A leucine on one helix of Stage II sporulation protein AA, an anti-sigma factor antagonist from Streptomycetaceae, meets the starting nanobody from several sides at once. All structures here are models, and whether a swap raises or lowers binding is a computed prediction that no experiment has checked.

Target: MDLHEDGGLRIVRAEAELDWERSQAFAERIREAARADGARVVVDLSAAVFADSSTLHVLLEARRELADRGGRLVLAGPLGAGIRRLFDLTMTSGHFEFAADTAAARHALENGPPDHLAEREPRSPET

Starting nanobody: QVQLVESGGGSVQAGGSLRLSCAASGYIQDIDLMAWFRQAPGKGDERVAVIVVSISLANYADSVKGRFTISQDNAKNTVYLQMNSLKPEDTALYYCASKNLKNIPAGPWNWGQGTQVTVSS

Backbone model:
């Protein structure tokens, strides 16, 4: 675990299958990582094959809570096809900041967000 | 199996409004997503709105954002599409769909029969 670095960076790694029971445990790990003011949380989805709407709910709540406290959430890939399809089907990919892997996620968090407005709901081309 | 029944289609002048309804029945606990699709003459299907049922999270295609609103009434197992500021290019067959996300891979869309919306100039 390399979360002892400056800025309070924390990495939460997903299991392969986030069914109902595992989603609750995963949700608690994310909530714990997201509680500190200014927390910078990476959720590593690279091992995940499956997640349902409960996992999506947890990620959206964590993003909102982190944004409210001046923190940030990055979802690290590479994303498996099932996970990519979840974001496509729910049309929620624009709600999140993604990185190719945890190293890229750490780099993005060290350099700050690309635009303050990009931390909110992504906009259509008119934004 | 989930059954979906749409209603509320019709004809309206440009700038007008319509509200579509989609009532779900059957195995409604299998519904994780509800969506509205449309098929305009000579075009492929477009997903215009989706709602993640468990958390009431709505998302929209760019073509309708700011004009259309999807919502749900869980007591009636019904989703709605409020369509405001309608344009002639919104003319299409609108149909409701549901999806189960609990399986690997995710289940197929369950489709309604559709309701016609016609917007005249």
């Amino acid at each position: 675990m390399d979360l002892h670095e400056d800025g309070g960076l924390r990495i939460v790694r997903a299991e392969a299958e986030l069914d109902w029971e595992r989603s609750q445990a995963f949700a608690e790990r994310i909530r714990e990582a997201a509680r500190a003011d200014g927390a910078r949380v990476v959720v590593d989805l690279s091992a995940a094959v499956f997640a349902d709407s409960s996992t999506l709910h947890v990620l959206l709540e964590a993003r909102r809570e982190l944004a409210d406290r001046g923190g940030r959430l990055v979802l690290a890939g590479p994303l498996g096809a099932g996970i990519r399809r979840l974001f496509d089907l729910t049309m929620t990919s624009g709600h999140f900041e993604f990185a190719a892997d945890t190293a890229a996620a750490r780099h993005a968090l060290e350099n700050g967000p690309p635009d303050h407005l990009a931390e909110r709901e992504p906009r259509s081309p008119e934004t | 199996q989930v059954q979906l029944v749409e209603s509320g289609g019709g004809s309206v002048q440009a700038g007008g409004s319509l509200r579509l309804s989609c009532a779900a029945s059957g195995y409604i606990q299998d519904i994780d997503l509800m969506a509205w699709f449309r098929q305009a003459p000579g075009k492929g299907d477009e997903r215009v709105a989706v709602i993640v049922v468990s958390i009431s999270l709505a998302n929209y295609a760019d073509s309708v954002k700011g004009r259309f609103t999807i919502s749900q009434d869980n007591a009636k197992n019904t989703v709605y599409l409020q369509m405001n500021s309608l344009k002639p290019e919104d003319t299409a067959l609108y149909y409701c769909a549901s999806k189960n996300l609990k399986n690997i891979p995710a289940g197929p869309w369950n489709w309604g029969q559709g309701t016609q919306v016609t917007v005249s100039s």

Numbering runs sequentially along each chain, without an antibody scheme. The leucine is target L89, surrounded by binder L33, R47, K99 and W109. Each design is made from the current lead and compared with it. Every swap is in the binder.

## Design 1: positions 104 and 105

I104→P and P105→W move a proline one step back in CDR3. I104 rests against target F50, while P105 has no lasting contact with the target.

The pair is predicted to improve binding and becomes the current lead. P104 still meets F50, and W105 finds no partner. With no new contacts to explain the gain, a change in loop shape is one possibility, and neither swap can be credited alone.

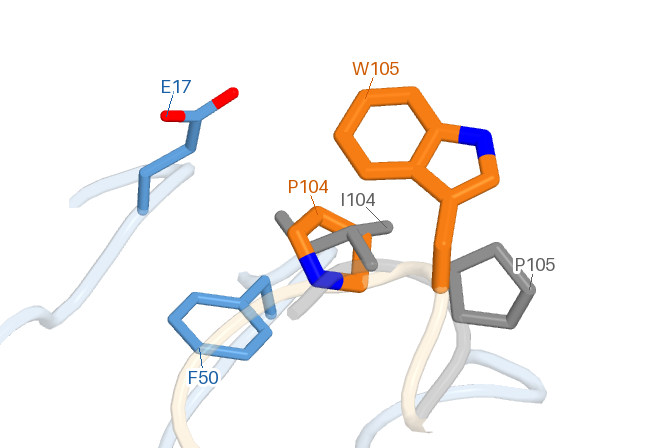
I104→P and P105→W near target E17 and F50, with old side chains in gray, new ones in orange and target residues in blue. Each close-up shows one of several predicted models, with close polar atoms joined by dashes; the text counts only contacts that most of the models share.

## Design 2: positions 33, 57 and 101

The swaps are L33→I, L57→T and L101→F. L33 in CDR1 lies against target L89 and T90, and L57 in CDR2 against target L60. L101 in CDR3 grazes target F50, A51, D52, L86, L89 and T90.

This design is predicted to bind worse and is set aside. It cannot be placed reliably on the target, so its contacts are unknown. Each leucine changes shape, and any of them could spoil the fit.

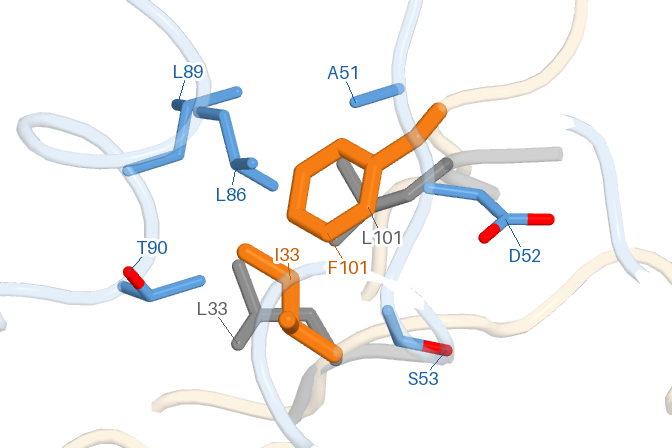
L101→F and L33→I beside target D52, S53, L86, L89 and T90.

## Design 3: positions 54 and 102

S54→L in CDR2 comes with K102→W in CDR3. Binder S54 only brushes target S53, and K102 only brushes target F50.

Together they are predicted to be strongly deleterious, and the lead stands. The modelled complex is too uncertain to read. Losing the serine hydroxyl or adding bulk at either position may be responsible.

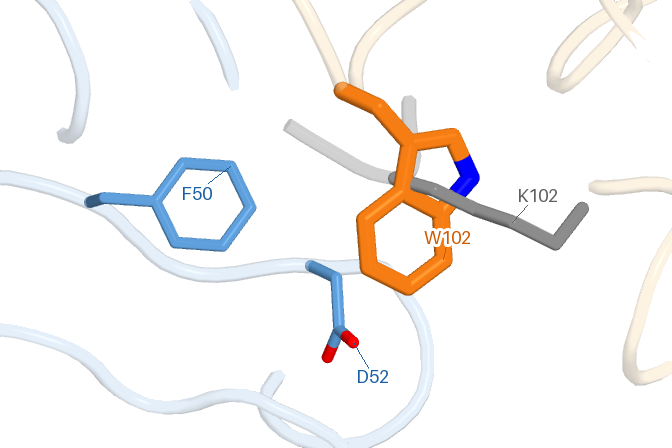
K102→W near target F50 and D52.

## Design 4: position 59

N59→K is a single swap in CDR2. The asparagine hydrogen-bonds to target H95 and the backbone of target T90, and leans on target M91.

The lysine is predicted to impair binding severely and is dropped. No dependable binding mode emerges. A short amide can both donate and accept hydrogen bonds, whereas lysine is longer, charged and only a donor, so it probably cannot satisfy the same partners.

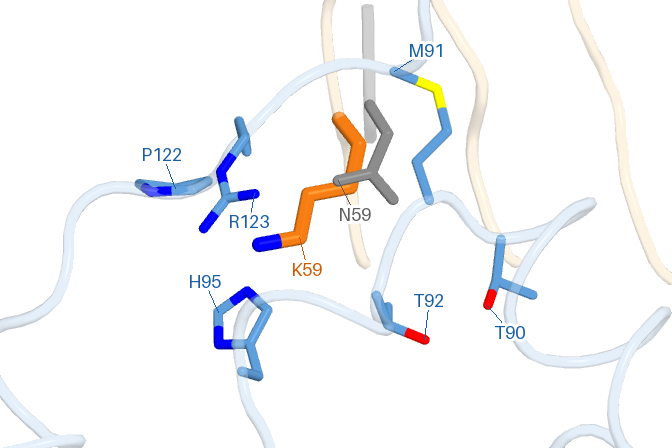
N59→K with target T90, M91, T92 and H95.

## Design 5: position 106

A106→L enlarges a CDR3 residue that makes glancing contact with target R85.

The swap is predicted to be neutral, so the lead keeps its alanine. L106 forms no persistent contact, which suggests that extra hydrophobic bulk has nothing to cover here.

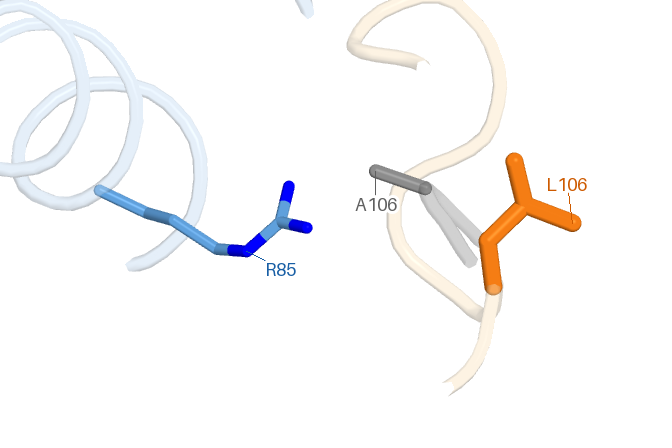
A106→L near target R85.

## Design 6: positions 99, 102 and 106

K99→Y, K102→R and A106→P all fall in CDR3. K99 touches target L89 but holds its positive charge close to target R85. K102 and A106 lightly touch target F50 and R85, respectively.

The trio is predicted to be beneficial, and all of it enters the new lead. Y99 keeps the L89 contact without the like charge, R102 settles against target D52, and P106 has no stable partner. The unchanged L101 now rests on target D52, S53 and L86. Relief of repulsion is a plausible reason, as is a better seated loop, but the contributions cannot be separated.

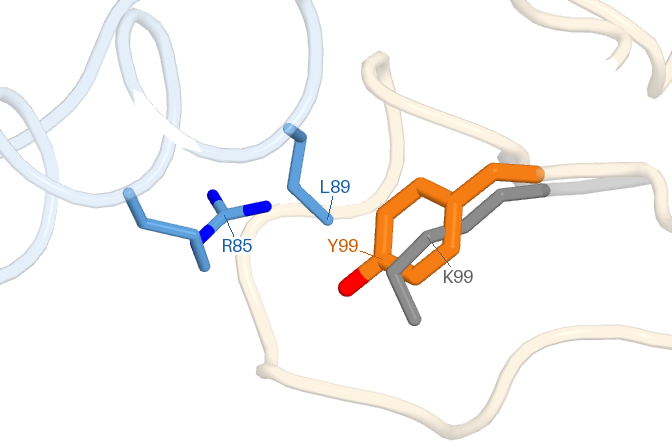
K99→Y beside target R85 and L89.

## Design 7: positions 59 and 101

N59→D is paired with L101→F. N59 has its bonds to target T90 and H95 and its contact with M91, while L101 nestles against target D52, S53, L86 and L89.

The result is predicted to bind much worse, with no trustworthy placement, and is discarded. Aspartate matches asparagine in size but is charged and cannot donate a side-chain hydrogen bond. The phenylalanine might also crowd its neighbours.

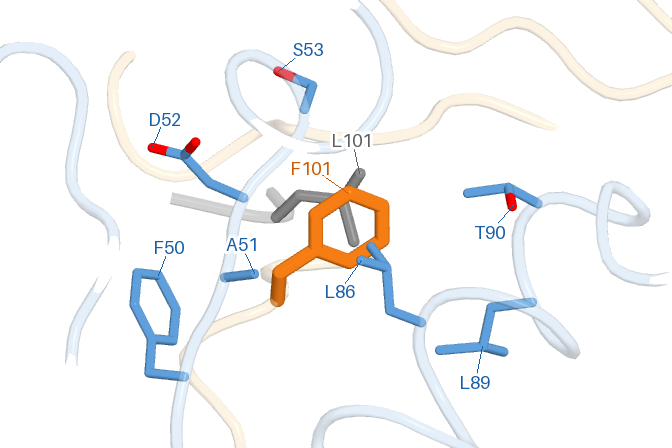
L101→F among target F50, D52, S53, L86, L89 and T90.

## Design 8: positions 59 and 99

N59→V replaces the amide that bonds to target T90 and H95. Y99→F takes the hydroxyl off the ring that touches target L89.

These swaps are predicted to impair binding sharply, and neither is kept. The binder's position becomes uncertain. Valine's inability to make side-chain hydrogen bonds is the likelier cause, though the tyrosine hydroxyl may matter too.

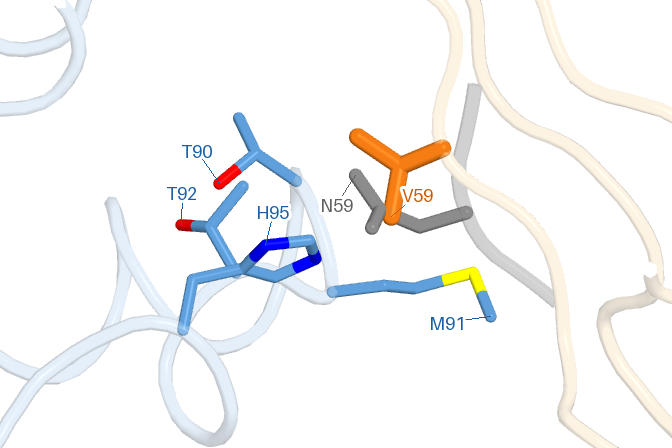
N59→V with target T90, M91, T92 and H95.

## Design 9: positions 59 and 102

N59→I puts a larger hydrophobic residue at the contact with target T90, M91 and H95. R102→D reverses the charge that lies against target D52.

The combination is predicted to be highly deleterious, leaving the lead unchanged. There is no credible complex to inspect, but both swaps are suspect: isoleucine lacks the amide, and aspartate could repel D52.

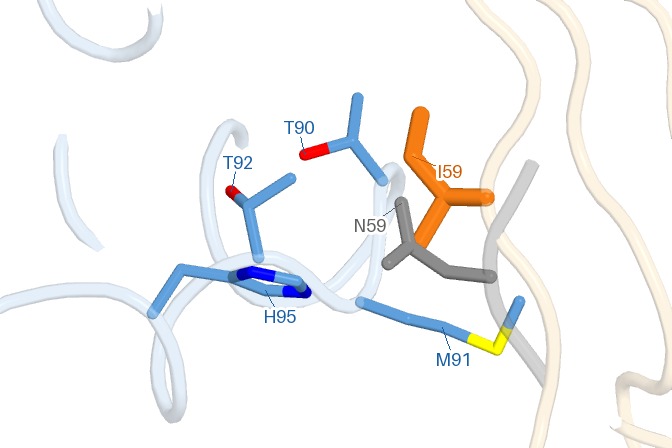
N59→I with target T90, M91, T92 and H95.

## Design 10: position 55

I55→R changes a CDR2 residue that sits against target H57.

On its own, the arginine is predicted to impair binding greatly, so I55 stays. The model offers no convincing arrangement of the two proteins. A compact nonpolar side chain probably suits the histidine ring better than a long, charged one.

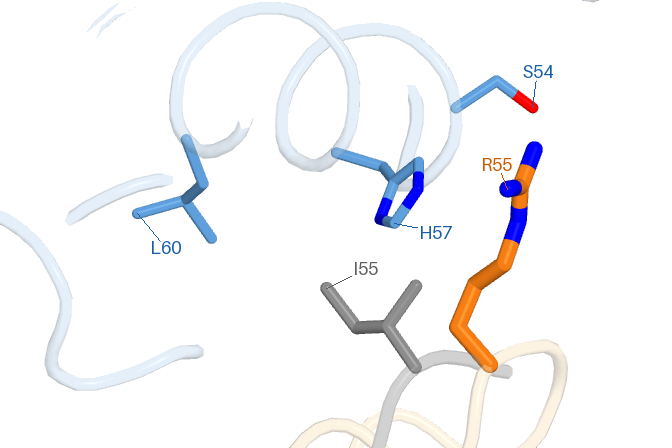
I55→R near target S54, H57 and L60.

## Design 11: position 57

L57→G removes a side chain that, in the current lead, only skims target L60, T92 and H95.

The glycine version is predicted to bind worse and is not carried forward. G57 holds no contact, and over in CDR3 both L101 and R102 lose touch with target D52. The leucine may help seat the whole binder, or glycine may loosen CDR2.

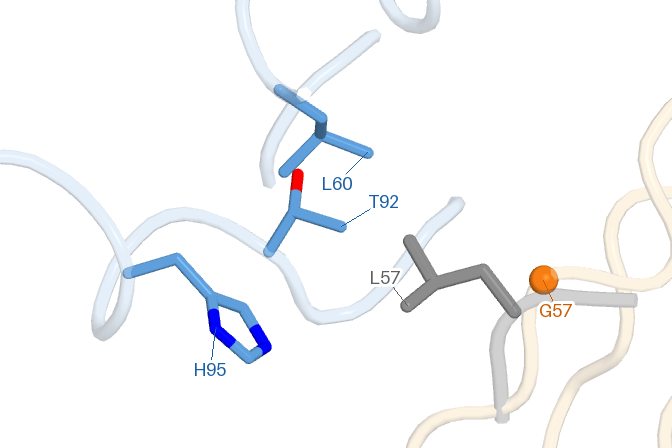
L57→G beside target L60, T92 and H95.

## Design 12: positions 50, 99 and 102

V50→I, Y99→M and R102→F are made together. V50 in CDR2 fits against target T90 and M91, Y99 against target L89, and R102 against target D52.

The set is predicted to be strongly deleterious and is rejected. With the placement in doubt, no swap can be singled out. Crowding at position 50, loss of the ring at 99 and a bulky aromatic at 102 are all candidates.

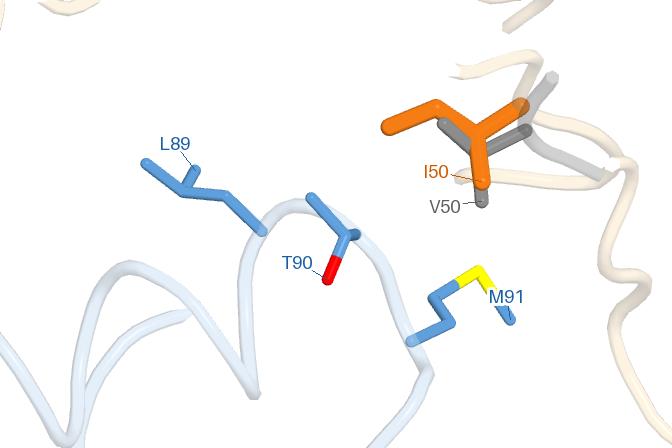
V50→I near target L89, T90 and M91.

## Design 13: position 31

I31→G removes a CDR1 side chain that makes no regular contact with the target.

This swap is predicted to improve binding greatly, and it joins the lead. G31 has no target partner either, but the interface shifts. Binder D32 and S54 now hydrogen-bond to target S53, and the backbone of binder P104 bonds to target R85. Meanwhile L33 lets go of target T90, and L101 of target D52 and S53.

Glycine allows backbone angles that isoleucine resists, so it may let CDR1 turn the neighbouring D32 toward S53. A residue can evidently shape a modelled interface without being part of it.

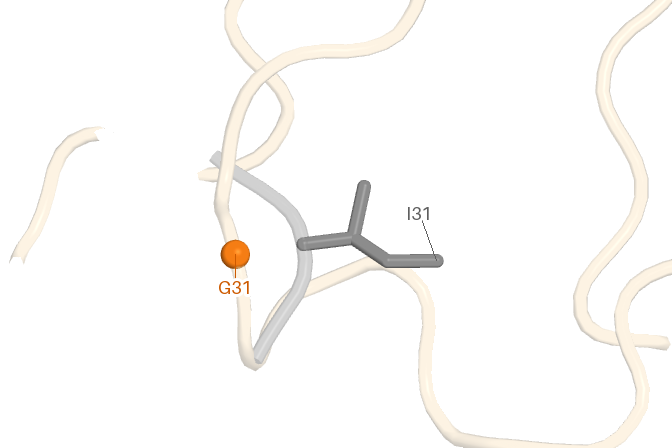
I31→G, with no target residue close enough to be drawn.

## Design 14: position 102

R102→M removes the charge from a residue that now makes only slight contact with target F50.

Binding is predicted to stay about the same, and the lead retains R102. M102 lies against target D52 to no net benefit. A positive charge therefore seems dispensable here, at least when the side chain remains long and flexible.

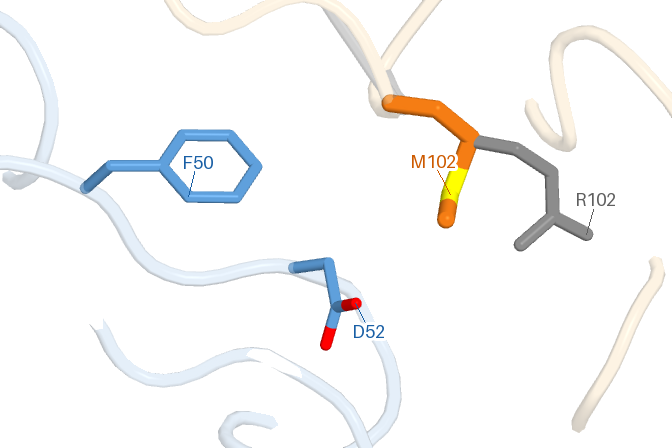
R102→M near target F50 and D52.

## Design 15: positions 99 and 104

Y99→I accompanies P104→N. Y99 touches target L89, while P104 rests on target F50 and bonds through its backbone to target R85.

This design is predicted to bind far worse and is not adopted. I99 and N104 still reach L89 and F50, and binder L33 regains target T90. However, the backbone bond to R85 disappears, as does the bond from binder D32 to target S53. Losing the proline's rigidity or the tyrosine's ring may shift the loops enough to break them.

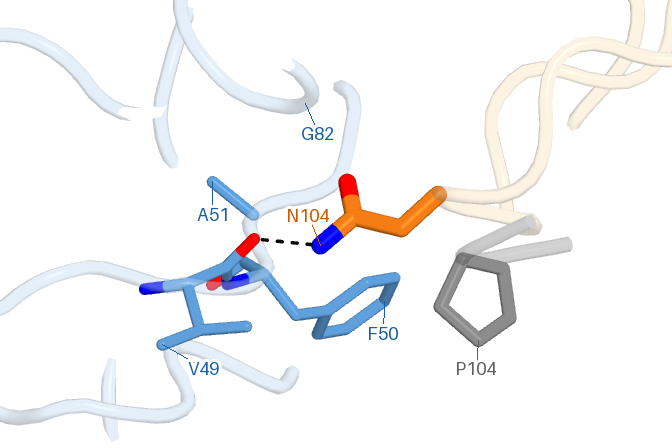
P104→N near target V49, F50, A51 and G82.

## What the target wants

The best overall is design 13, which carries I31→G, K99→Y, K102→R, I104→P, P105→W and A106→P. It is predicted to bind far better than the starting nanobody, with a confidently modelled interface.

Final nanobody: QVQLVESGGGSVQAGGSLRLSCAASGYIQDGDLMAWFRQAPGKGDERVAVIVVSISLANYADSVKGRFTISQDNAKNTVYLQMNSLKPEDTALYYCASYNLRNPWPGPWNWGQGTQVTVSS

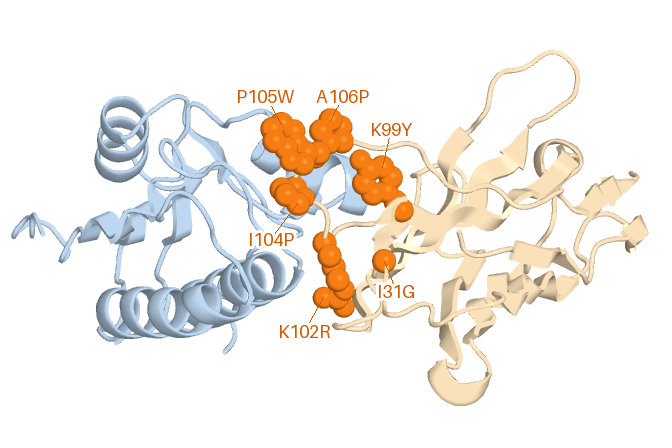
The whole final complex, with the target in pale blue, the binder in pale orange and side chains that differ from the start as orange spheres.

The predictions favor a largely hydrophobic cover for target L89, supplied by binder L33, Y99, L101 and W109. Framework R47, never varied, touches target L89 and M91 and hydrogen-bonds to the backbone of D88 and L89. Binder V50 and V52 cover target T90, while nonpolar I55 meets target H57, and L57 meets target L56 and L60.

Polar contacts appear to need a close match. Asparagine is favored at binder position 59, bridging target T90 and H95. Every design replacing it is predicted to bind far worse, although only lysine is tried alone. Target S53 is served by the small polar side chains of binder D32 and S54, apparently helped by glycine at 31. In CDR3, the favored design has uncharged Y99 in place of the lysine near target R85, with P104 against target F50 and P106 against R85.

The predictions argue against arginine at binder position 55 and glycine at 57, and show no gain from leucine at 106 or methionine at 102. Phenylalanine at 101 and replacements for Y99 also call for caution, though they appear only alongside other swaps.